User: The target is the redox-sensing transcriptional repressor Rex from Planctomycetota: MKYRNIPNETIRRLPIYMRALLFSKEQGRQSISSQDLSRFIGTNSAQIRKDFSYFGDFGTKGVGYNIDNLVKEIKKILKLDIDKRVALVGVGNLGSAVIAYPGFKMFGFDITAAFDIDPKKISRKIKNIVIENISKIPSLRDKEINLAIIAVPRQAAQEMTDALVKAGVTGILNFSPCYITVPKKVKVITIDIAMDLARLPYYVPAS

The starting minibinder is: SDREELRELGARSIEQSRRVERGEGSAELRAVLAELFAFEDRVEDDELSDAFFQLAAHGAQVLDEARAQ

Backbone model:
């Protein structure tokens, strides 16, 4: 990956920007001011202008920023300009929610393989995906699927991780409520759903 | 309103999740999750949709963890 001298904190905000930009495009907008964009997200307009300046985009006075150009640049920086196939391990209640959630597709992540150990689930379909036995995880190498989501209970998380890594997976989104250990070349993002809820004032009972 | 429904379903989801963690049955949590998923499918506001997903995912994880024990 070529560096673009983009700060890590700017990179972390890009998915939030892209979601707001895509929403604005769906509403028929072709341009947006940093002030309008700041109203959709929790980042002030000065920070937004600074972040976009790293793309060389300073906007146009009186018009704002071109939405399509910003989305294109953000996708390139985040490597979302090609749809990425993703395997899901664990089709319990959480895994089913993950498959049903449209947000991953918005960012170019397409769940195309699903695995579970439960005989009652194996061979059934969920959203046009046939659930396979976890013994078939090695087939991911032949399918060239190198991204996975883990939504298994904590007791199974490390074992499933090890199987995925052995099958050639290099990126894991871990929803299981535990930390997992991987080789240095594998990237893991662990989502602590309970902690995320505590930070969102809308979910917290102080409403 | 959708925001009021989010608060109500969220509070129920959190309360019922705590009950499941204490071993006090799961039927009401399952009912709340069904409502959360039905609401998410019809909500056009992406921020509210994300919020409902996070609430539903939390409750779903609680159910899955309880079953594994």
């Amino acid at each position: 990956m070529k560096y673009r001298n983009i700060p890590n904190e700017t990179i972390r905000r890009l998915p939030i920007y892209m979601r707001a930009l895509l929403f604005s495009k769906e509403q028929g907008r072709q341009s947006i001011s940093s002030q309008d964009l700041s109203r959709f997200i929790g980042t002030n307009s000065a920070q937004i202008r600074k972040d976009f300046s790293y793309f060389g985009d300073f906007g146009t006075k009186g018009v704002g920023y071109n939405i399509d150009n910003l989305v294109k640049e953000i996708k390139k920086i985040l490597k979302l300009d090609i749809d990425k196939r993703v395997a899901l391990v664990g089709v319990g209640n959480l895994g089913s929610a993950v498959i049903a959630y449209p947000g991953f597709k918005m960012f170019g992540f397409d769940i195309t393989a699903a695995f579970d150990i439960d005989p009652k689930k194996i061979s059934r379909k969920i959203k046009n995906i046939v659930i396979e036995n976890i013994s078939k995880i090695p087939s991911l190498r032949d399918k060239e699927i190198n991204l996975a989501i883990i939504a298994v209970p904590r007791q199974a998380a490390q074992e499933m991780t090890d199987a995925l890594v052995k099958a050639g997976v290099t990126g894991i989104l871990n929803f299981s409520p535990c930390y997992i250990t991987v080789p240095k070349k594998v990237k893991v993002i662990t989502i602590d759903i309970a902690m995320d809820l505590a930070r969102l004032p809308y979910y917290v009972p102080a409403s | 309103s959708d925001r009021e429904e989010l608060r109500e379903l969220g509070a129920r989801s959190i309360e019922q999740s705590r009950r499941v963690e204490r071993g006090e049955g799961s039927a009401e949590l399952r009912a709340v999750l069904a409502e959360l998923f039905a609401f998410e499918d019809r909500v056009e506001d992406d921020e509210l949709s994300d919020a409902f997903f996070q609430l539903a995912a939390h409750g779903a994880q609680v159910l899955d963890e309880a079953r594994a024990q």

Expert: Every structure here, and every gain, loss or tie in binding, is computed rather than measured.

User: The first candidate is Q54V/D64A, in binder helix 3. Q54 grazes target I193, L197 and L200. D64 rests against target G92 and N93, hydrogen-bonding to the N93 side chain and the backbone of N93 and L94. Is this a stronger or weaker predicted binder than the start?

Expert: Much weaker, with no reliable placement on the target. Alanine cannot replace the aspartate's hydrogen bonds, a plausible cause, though Q54V may contribute. The start remains the parent, the best design so far on which edits are made.

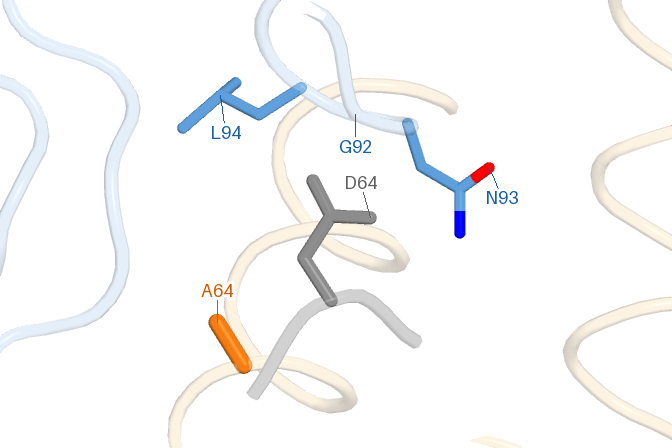
D64A beside target G92, N93 and L94, with the old side chain gray, the new one orange and target residues blue. Throughout, dashed lines are the polar contacts of just the one model drawn; only those that persist from model to model count as bonds in the text.

User: Binder S49, in helix 3, has no lasting target contact. Does S49Q improve predicted binding?

Expert: No, it's roughly neutral. Glutamine finds no steady partner either, so this appears to be an inconsequential exchange of polar side chains. The parent stays.

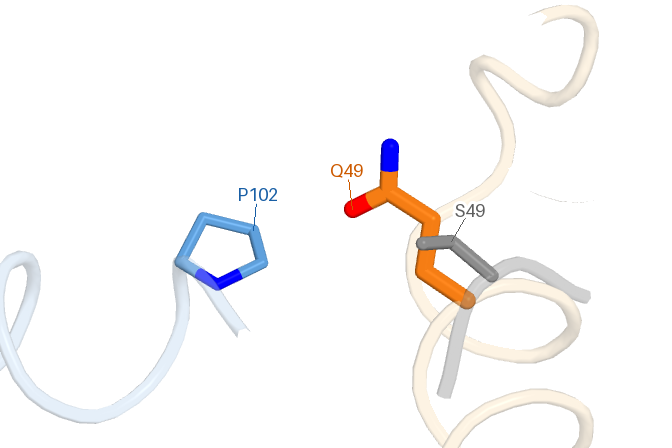
S49Q shown with target P102.

User: L55M/D64T/E65F changes helix 3. Alongside the hydrogen-bonding D64, it replaces L55, which lies against target L197, and E65, which meets target P153 and P177 and holds R154 through a salt bridge and a backbone hydrogen bond. Judge this candidate: does predicted binding drop?

Expert: Yes, it drops sharply, and no dependable complex emerges. Threonine and phenylalanine remove neighboring negative charges and probably disrupt both sets of polar bonds, but the three edits cannot be separated.

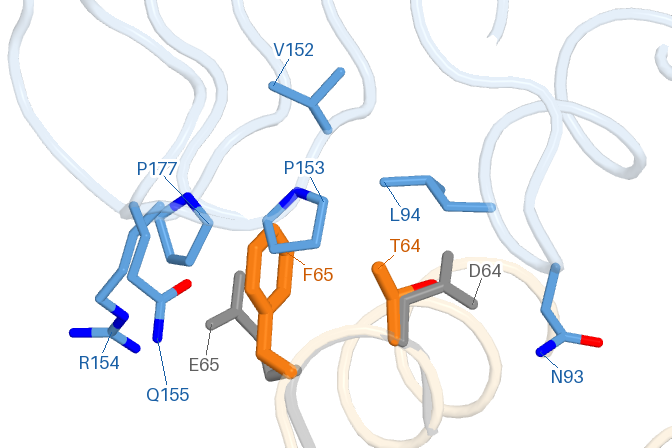
E65F and D64T overlaid on the parent's pose, near target N93, L94, P153, R154 and P177.

User: A51Y/E65L replaces helix 3's A51, which has no steady contact, and again E65, the partner of target R154. Does it make the binder weaker in the predictions?

Expert: Yes, far weaker, with its position on Rex uncertain. Leucine can form neither the salt bridge nor the hydrogen bond, which may explain the loss. The bulky tyrosine could also interfere.

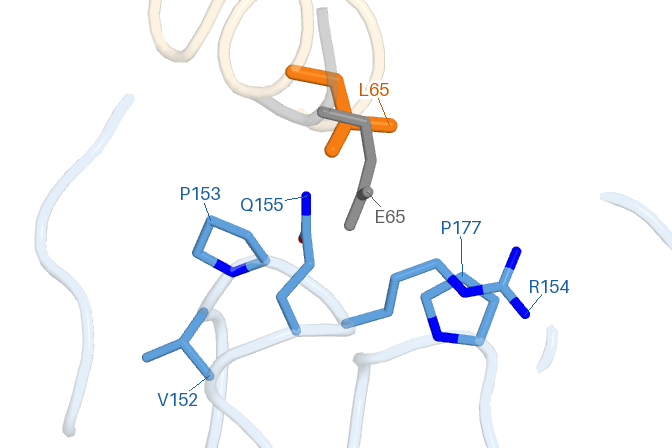
E65L with target P153, R154 and P177.

User: In helix 3, L48 makes no consistent contact, while A57 brushes target L94 and I193. Where does L48F/A57L stand relative to the parent?

Expert: Behind it in predicted binding, without a trustworthy bound arrangement. Position 57 faces hydrophobic residues but may lack room for leucine. Alternatively, F48 could disturb the binder's own packing.

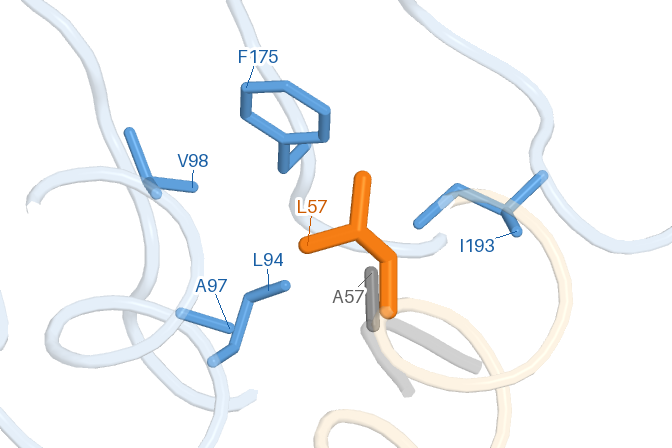
A57L among target L94, A97, V98, F175 and I193.

User: F53H/D64W replaces helix 3's F53, which nestles against target A97 and Y101, and the aspartate bonded to target N93 and L94. Is it stronger or weaker than the parent?

Expert: Far weaker by prediction, and the binder has no convincing placement. Histidine is more polar than phenylalanine, while tryptophan is large and lacks aspartate's hydrogen-bond acceptors. Either mismatch could be responsible.

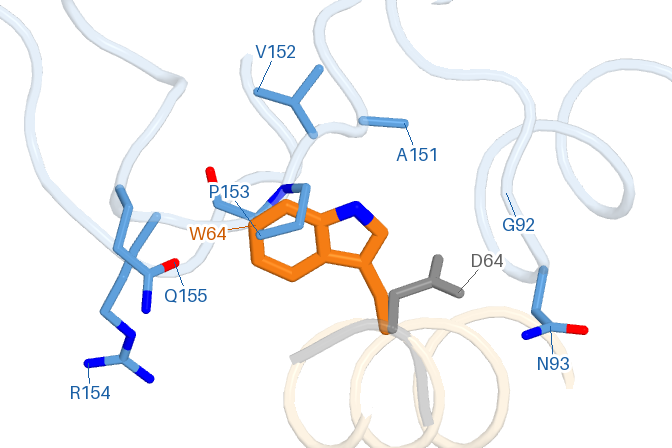
D64W superimposed on the parent's pose, with target G92, N93, V152 and P153.

User: A51F/D64N enlarges the noncontacting A51 and turns that same aspartate into an amide. Does it improve binding?

Expert: No, it makes predicted binding much worse and leaves the complex unresolved. Asparagine keeps roughly the shape of aspartate but loses the charge and trades an acceptor for a donor. That suggests the carboxylate matters, although an aromatic at binder position 51 again clouds the comparison.

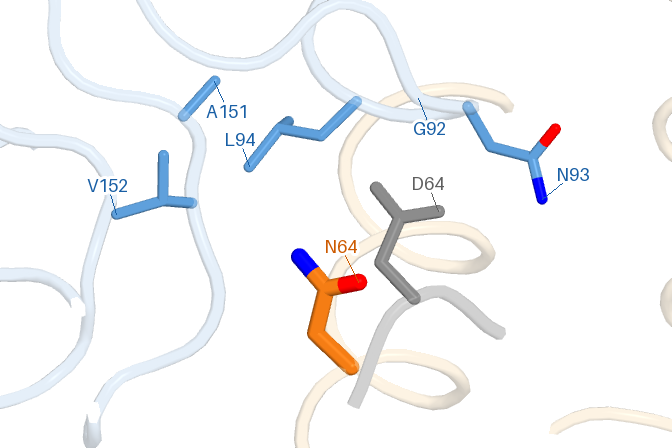
D64N beside target G92, N93, L94, A151 and V152.

User: S49Q/L55Y/A56L lies in helix 3. S49 and A56 lack steady contacts, and L55 touches target L197. Judge this candidate: does predicted binding drop?

Expert: No, it climbs, and this becomes the parent. Q49 reaches target P102, Y55 spans target L197 and L200, and L56 covers target A97. Binder I14, L33 and F37 gain contacts with target L197, N93 and S96, respectively, while binder H58 loses target I193 and L63 loses target N93.

The larger side chains probably bury more hydrophobic surface. Since S49Q alone is neutral, the gain likely comes from the other edits or from the combination.

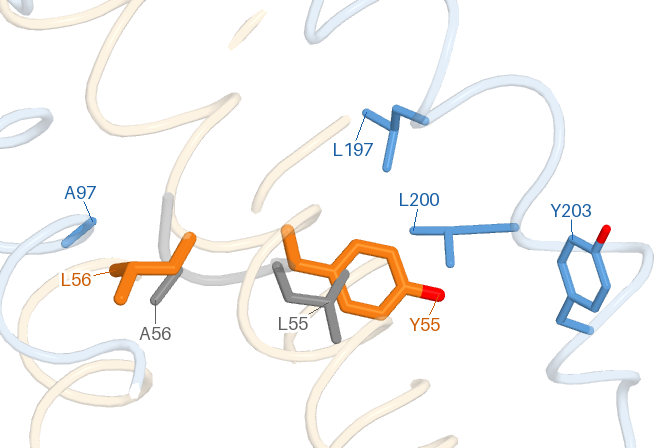
L55Y and A56L with target A97, L197, L200 and Y203.

User: Next is F37L/E40N/L56S. In helix 2, F37 lies against target S96 and A97, and E40 touches target A100 and forms a salt bridge with K127. Binder L56 also covers target A97. Does this weaken predicted binding?

Expert: Yes, greatly. L37 has no lasting contact, N40 only skims target A100, and S56 hardly reaches target A97. Among other shifts, binder D46 leaves target R19 and sits near the like-charged target E26. Uncovering the patch around target A97 is a likely cost, though no single edit can be blamed.

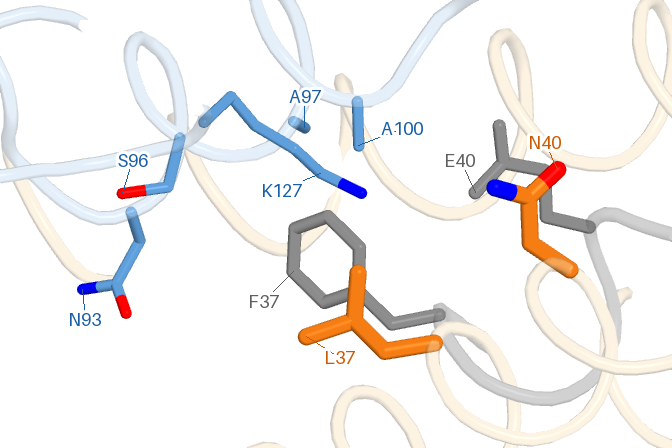
F37L and E40N with target S96, A97, A100 and K127.

User: Binder H58, in helix 3, rests on target A194 and L197. Where does H58Q stand relative to the parent?

Expert: Far behind in predicted binding, with no credible docked position. This lone edit shows that the position matters. The flat histidine ring probably fits that hydrophobic stretch of target helix better than a flexible, polar amide does.

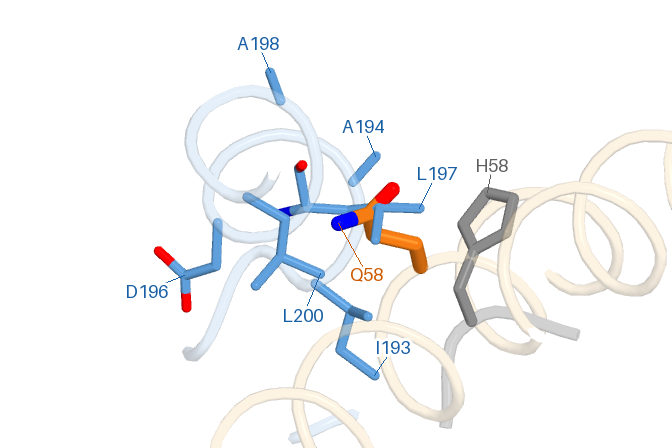
H58Q laid onto the parent's pose, near target I193, A194 and L197.

User: R67, near the end of binder helix 3, has no stable target partner. Is R67E a stronger or weaker binder than the parent?

Expert: Stronger, as modelled, and the edit is carried forward. E67 only grazes target N93, while binder L33 loses its contact there, so the contacts don't explain the gain. The charge reversal might act through longer-range electrostatics.

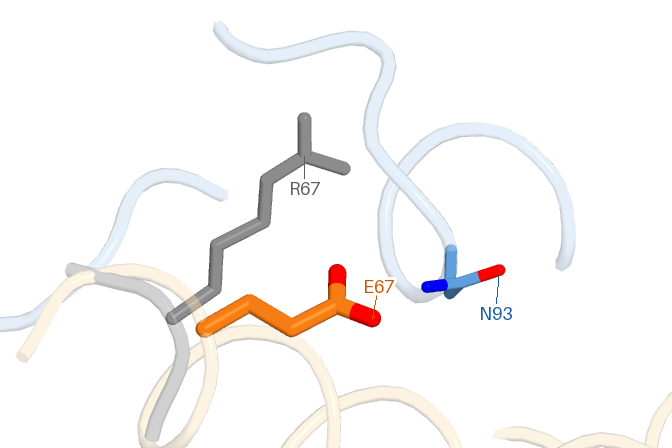
R67E beside target N93.

User: E40L/D46P removes the helix 2 glutamate that meets target A100 and pairs with K127. It also replaces D46, at the start of helix 3, which lightly touches target M106. Does it improve predicted binding?

Expert: Yes, and it becomes the parent. L40 keeps the contact with target A100 without the salt bridge, P46 settles against target R19 and F23, and binder F37 now reaches target A100 too. Leucine plausibly suits that nonpolar spot, and proline is often comfortable in a helix's first turn. Their separate contributions are unknown.

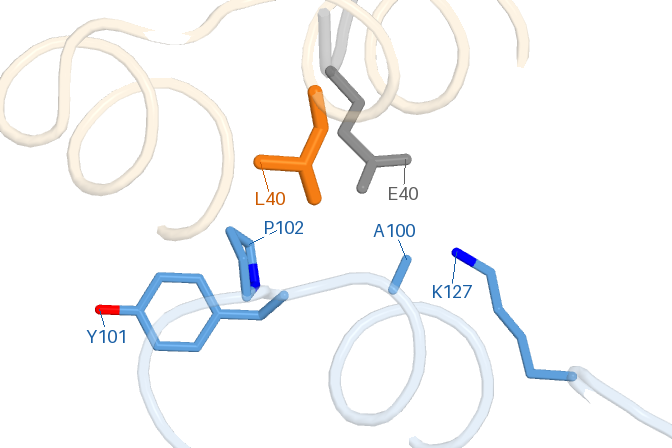
E40L with target A100, Y101, P102 and K127.

User: L40M replaces the new leucine against target A100. Judge this candidate: does predicted binding drop?

Expert: No, it holds steady. M40 touches target A100 and Y101, and binder I14 picks up target L197, yet the added contacts bring no clear benefit. Either hydrophobic side chain seems adequate, and the parent keeps leucine.

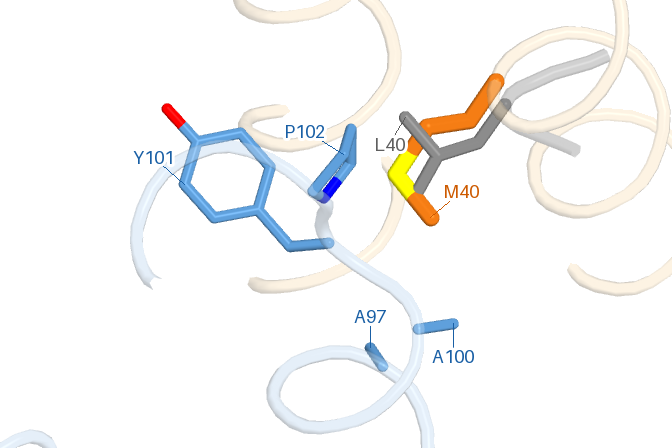
L40M with target A97, A100, Y101 and P102.

User: D64Q, on its own, replaces the aspartate that sits against target G92 and bonds to N93 and L94. Does it make the binder weaker?

Expert: Yes, a weaker predicted binder. Q64 hydrogen-bonds to the backbone of target N93, L94 and A151 and touches P153, but loses the G92 contact and the bond to N93's side chain. Binder E67 gains a bond to target N93, while H58 and A60 lose target A194 and L94, respectively. The longer, neutral side chain seems an imperfect substitute that shifts nearby packing.

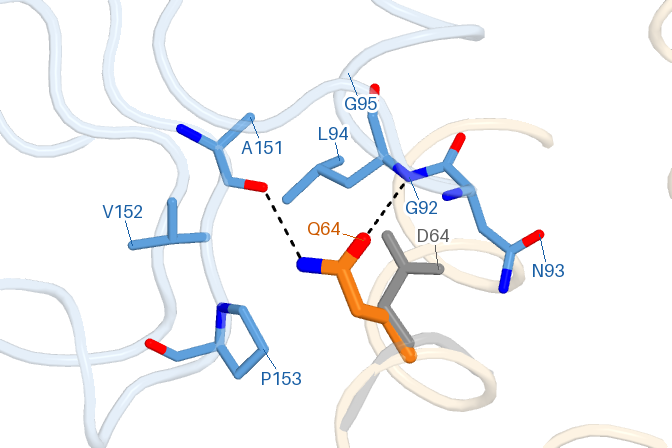
D64Q among target G92, N93, L94, A151 and P153.

User: D64L puts leucine at that same site beside target G92, N93 and L94. Where does it stand relative to the parent?

Expert: Far behind in computed binding, with no reliable bound structure. Target N93 and L94 begin a helix, where exposed backbone NH groups typically welcome a negatively charged acceptor. Leucine branches like aspartate but would leave those groups unsatisfied, a likely reason for the loss.

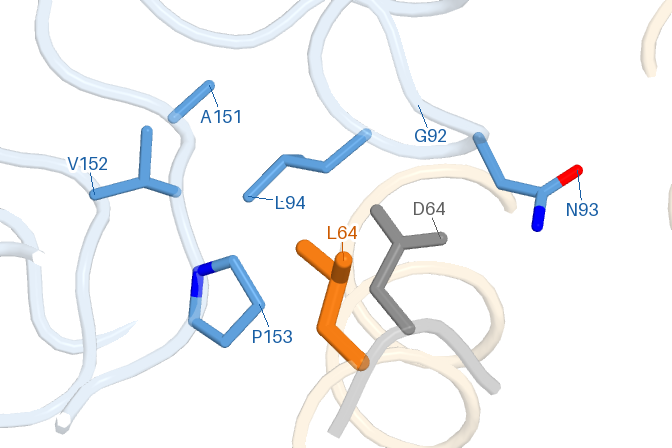
D64L overlaid on the parent's pose, beside target G92, N93 and L94.

User: L6I/Q49I/H58E changes L6 in helix 1, which touches target Y203. In helix 3, Q49 meets target P102, and H58 lies across target I193, A194 and L197. Is this stronger or weaker than the parent?

Expert: Weaker, by prediction. I6 has no steady contact, I49 touches target Y101 and P102, and E58 merely brushes target I193. Binder P46 also loses target F23. Losing the histidine's packing would agree with H58Q, although the other edits may influence the result.

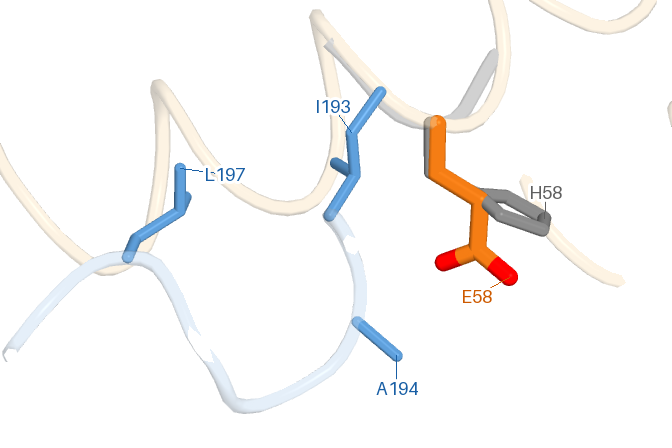
H58E facing target I193, A194 and L197.

User: E47P/L63V/D64M is all in helix 3. E47 skims target F40 and Y203, L63 leans on target N93, and D64 bonds to target N93 and L94. Does it improve predicted binding?

Expert: No, it makes it much worse, and the binder's placement is uncertain. Methionine cannot reproduce the carboxylate's bonds, consistent with the other replacements of D64. Proline and valine might also unsettle the helix.

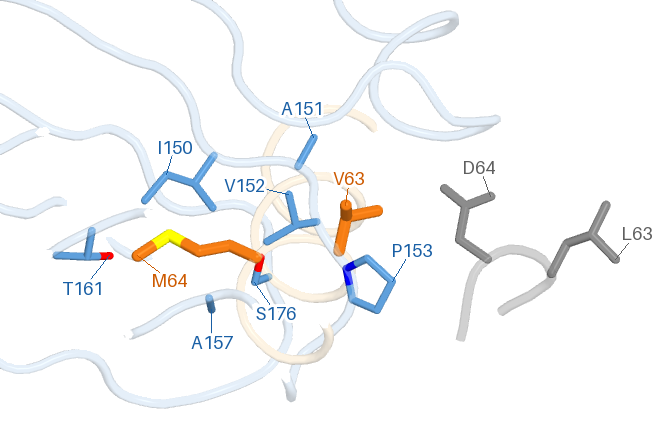
D64M and L63V superimposed on the parent's pose, with target A151, V152, P153 and S176.

User: Which design comes out best overall?

Expert: The parent carrying E40L/D46P/S49Q/L55Y/A56L/R67E, which has a confidently modelled interface and is predicted to bind far better than the start: SDREELRELGARSIEQSRRVERGEGSAELRAVLAELFAFLDRVEDPELQDAFFQYLAHGAQVLDEAEAQ

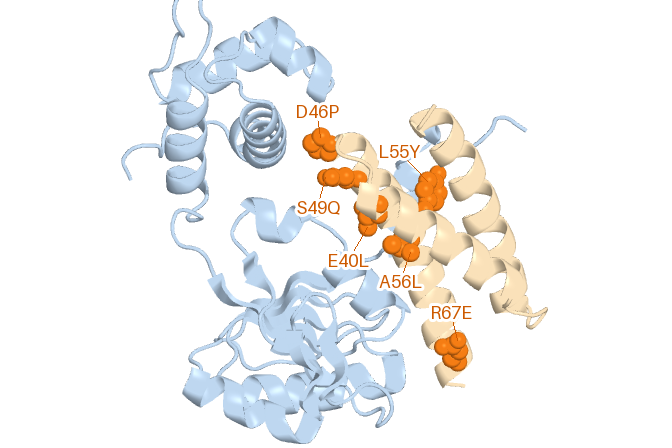
The whole final complex, with the target pale blue, the binder pale orange and side chains that differ from the start as orange spheres.

User: What does this target want from a binder?

Expert: The predictions favor an interface carried by binder helix 3, with acidic anchors flanking a largely hydrophobic middle. The clearest preference is a short carboxylate, D64, at target N93 and L94. Binder E65 pairs with target R154, though it is only edited alongside other positions. Binder D50 bonds to target R19 and Y101, and Q61 to the backbone of target F175, but neither is varied.

In the middle, the predictions favor histidine at binder position 58 against target I193, A194 and L197. Combined edits also support aromatic F53 at target Y101, Y55 at target L197 and Y203, hydrophobic F37 and L56 over target A97, and a small A57. Toward the edges, they favor binder P46 against target R19 and F23, leucine or methionine at binder position 40, and glutamate over arginine at 67.

They argue against replacing binder D64 or H58 and, less directly, against hydrophobic residues at 65, bulk at 51 or 57, and smaller side chains over target A97.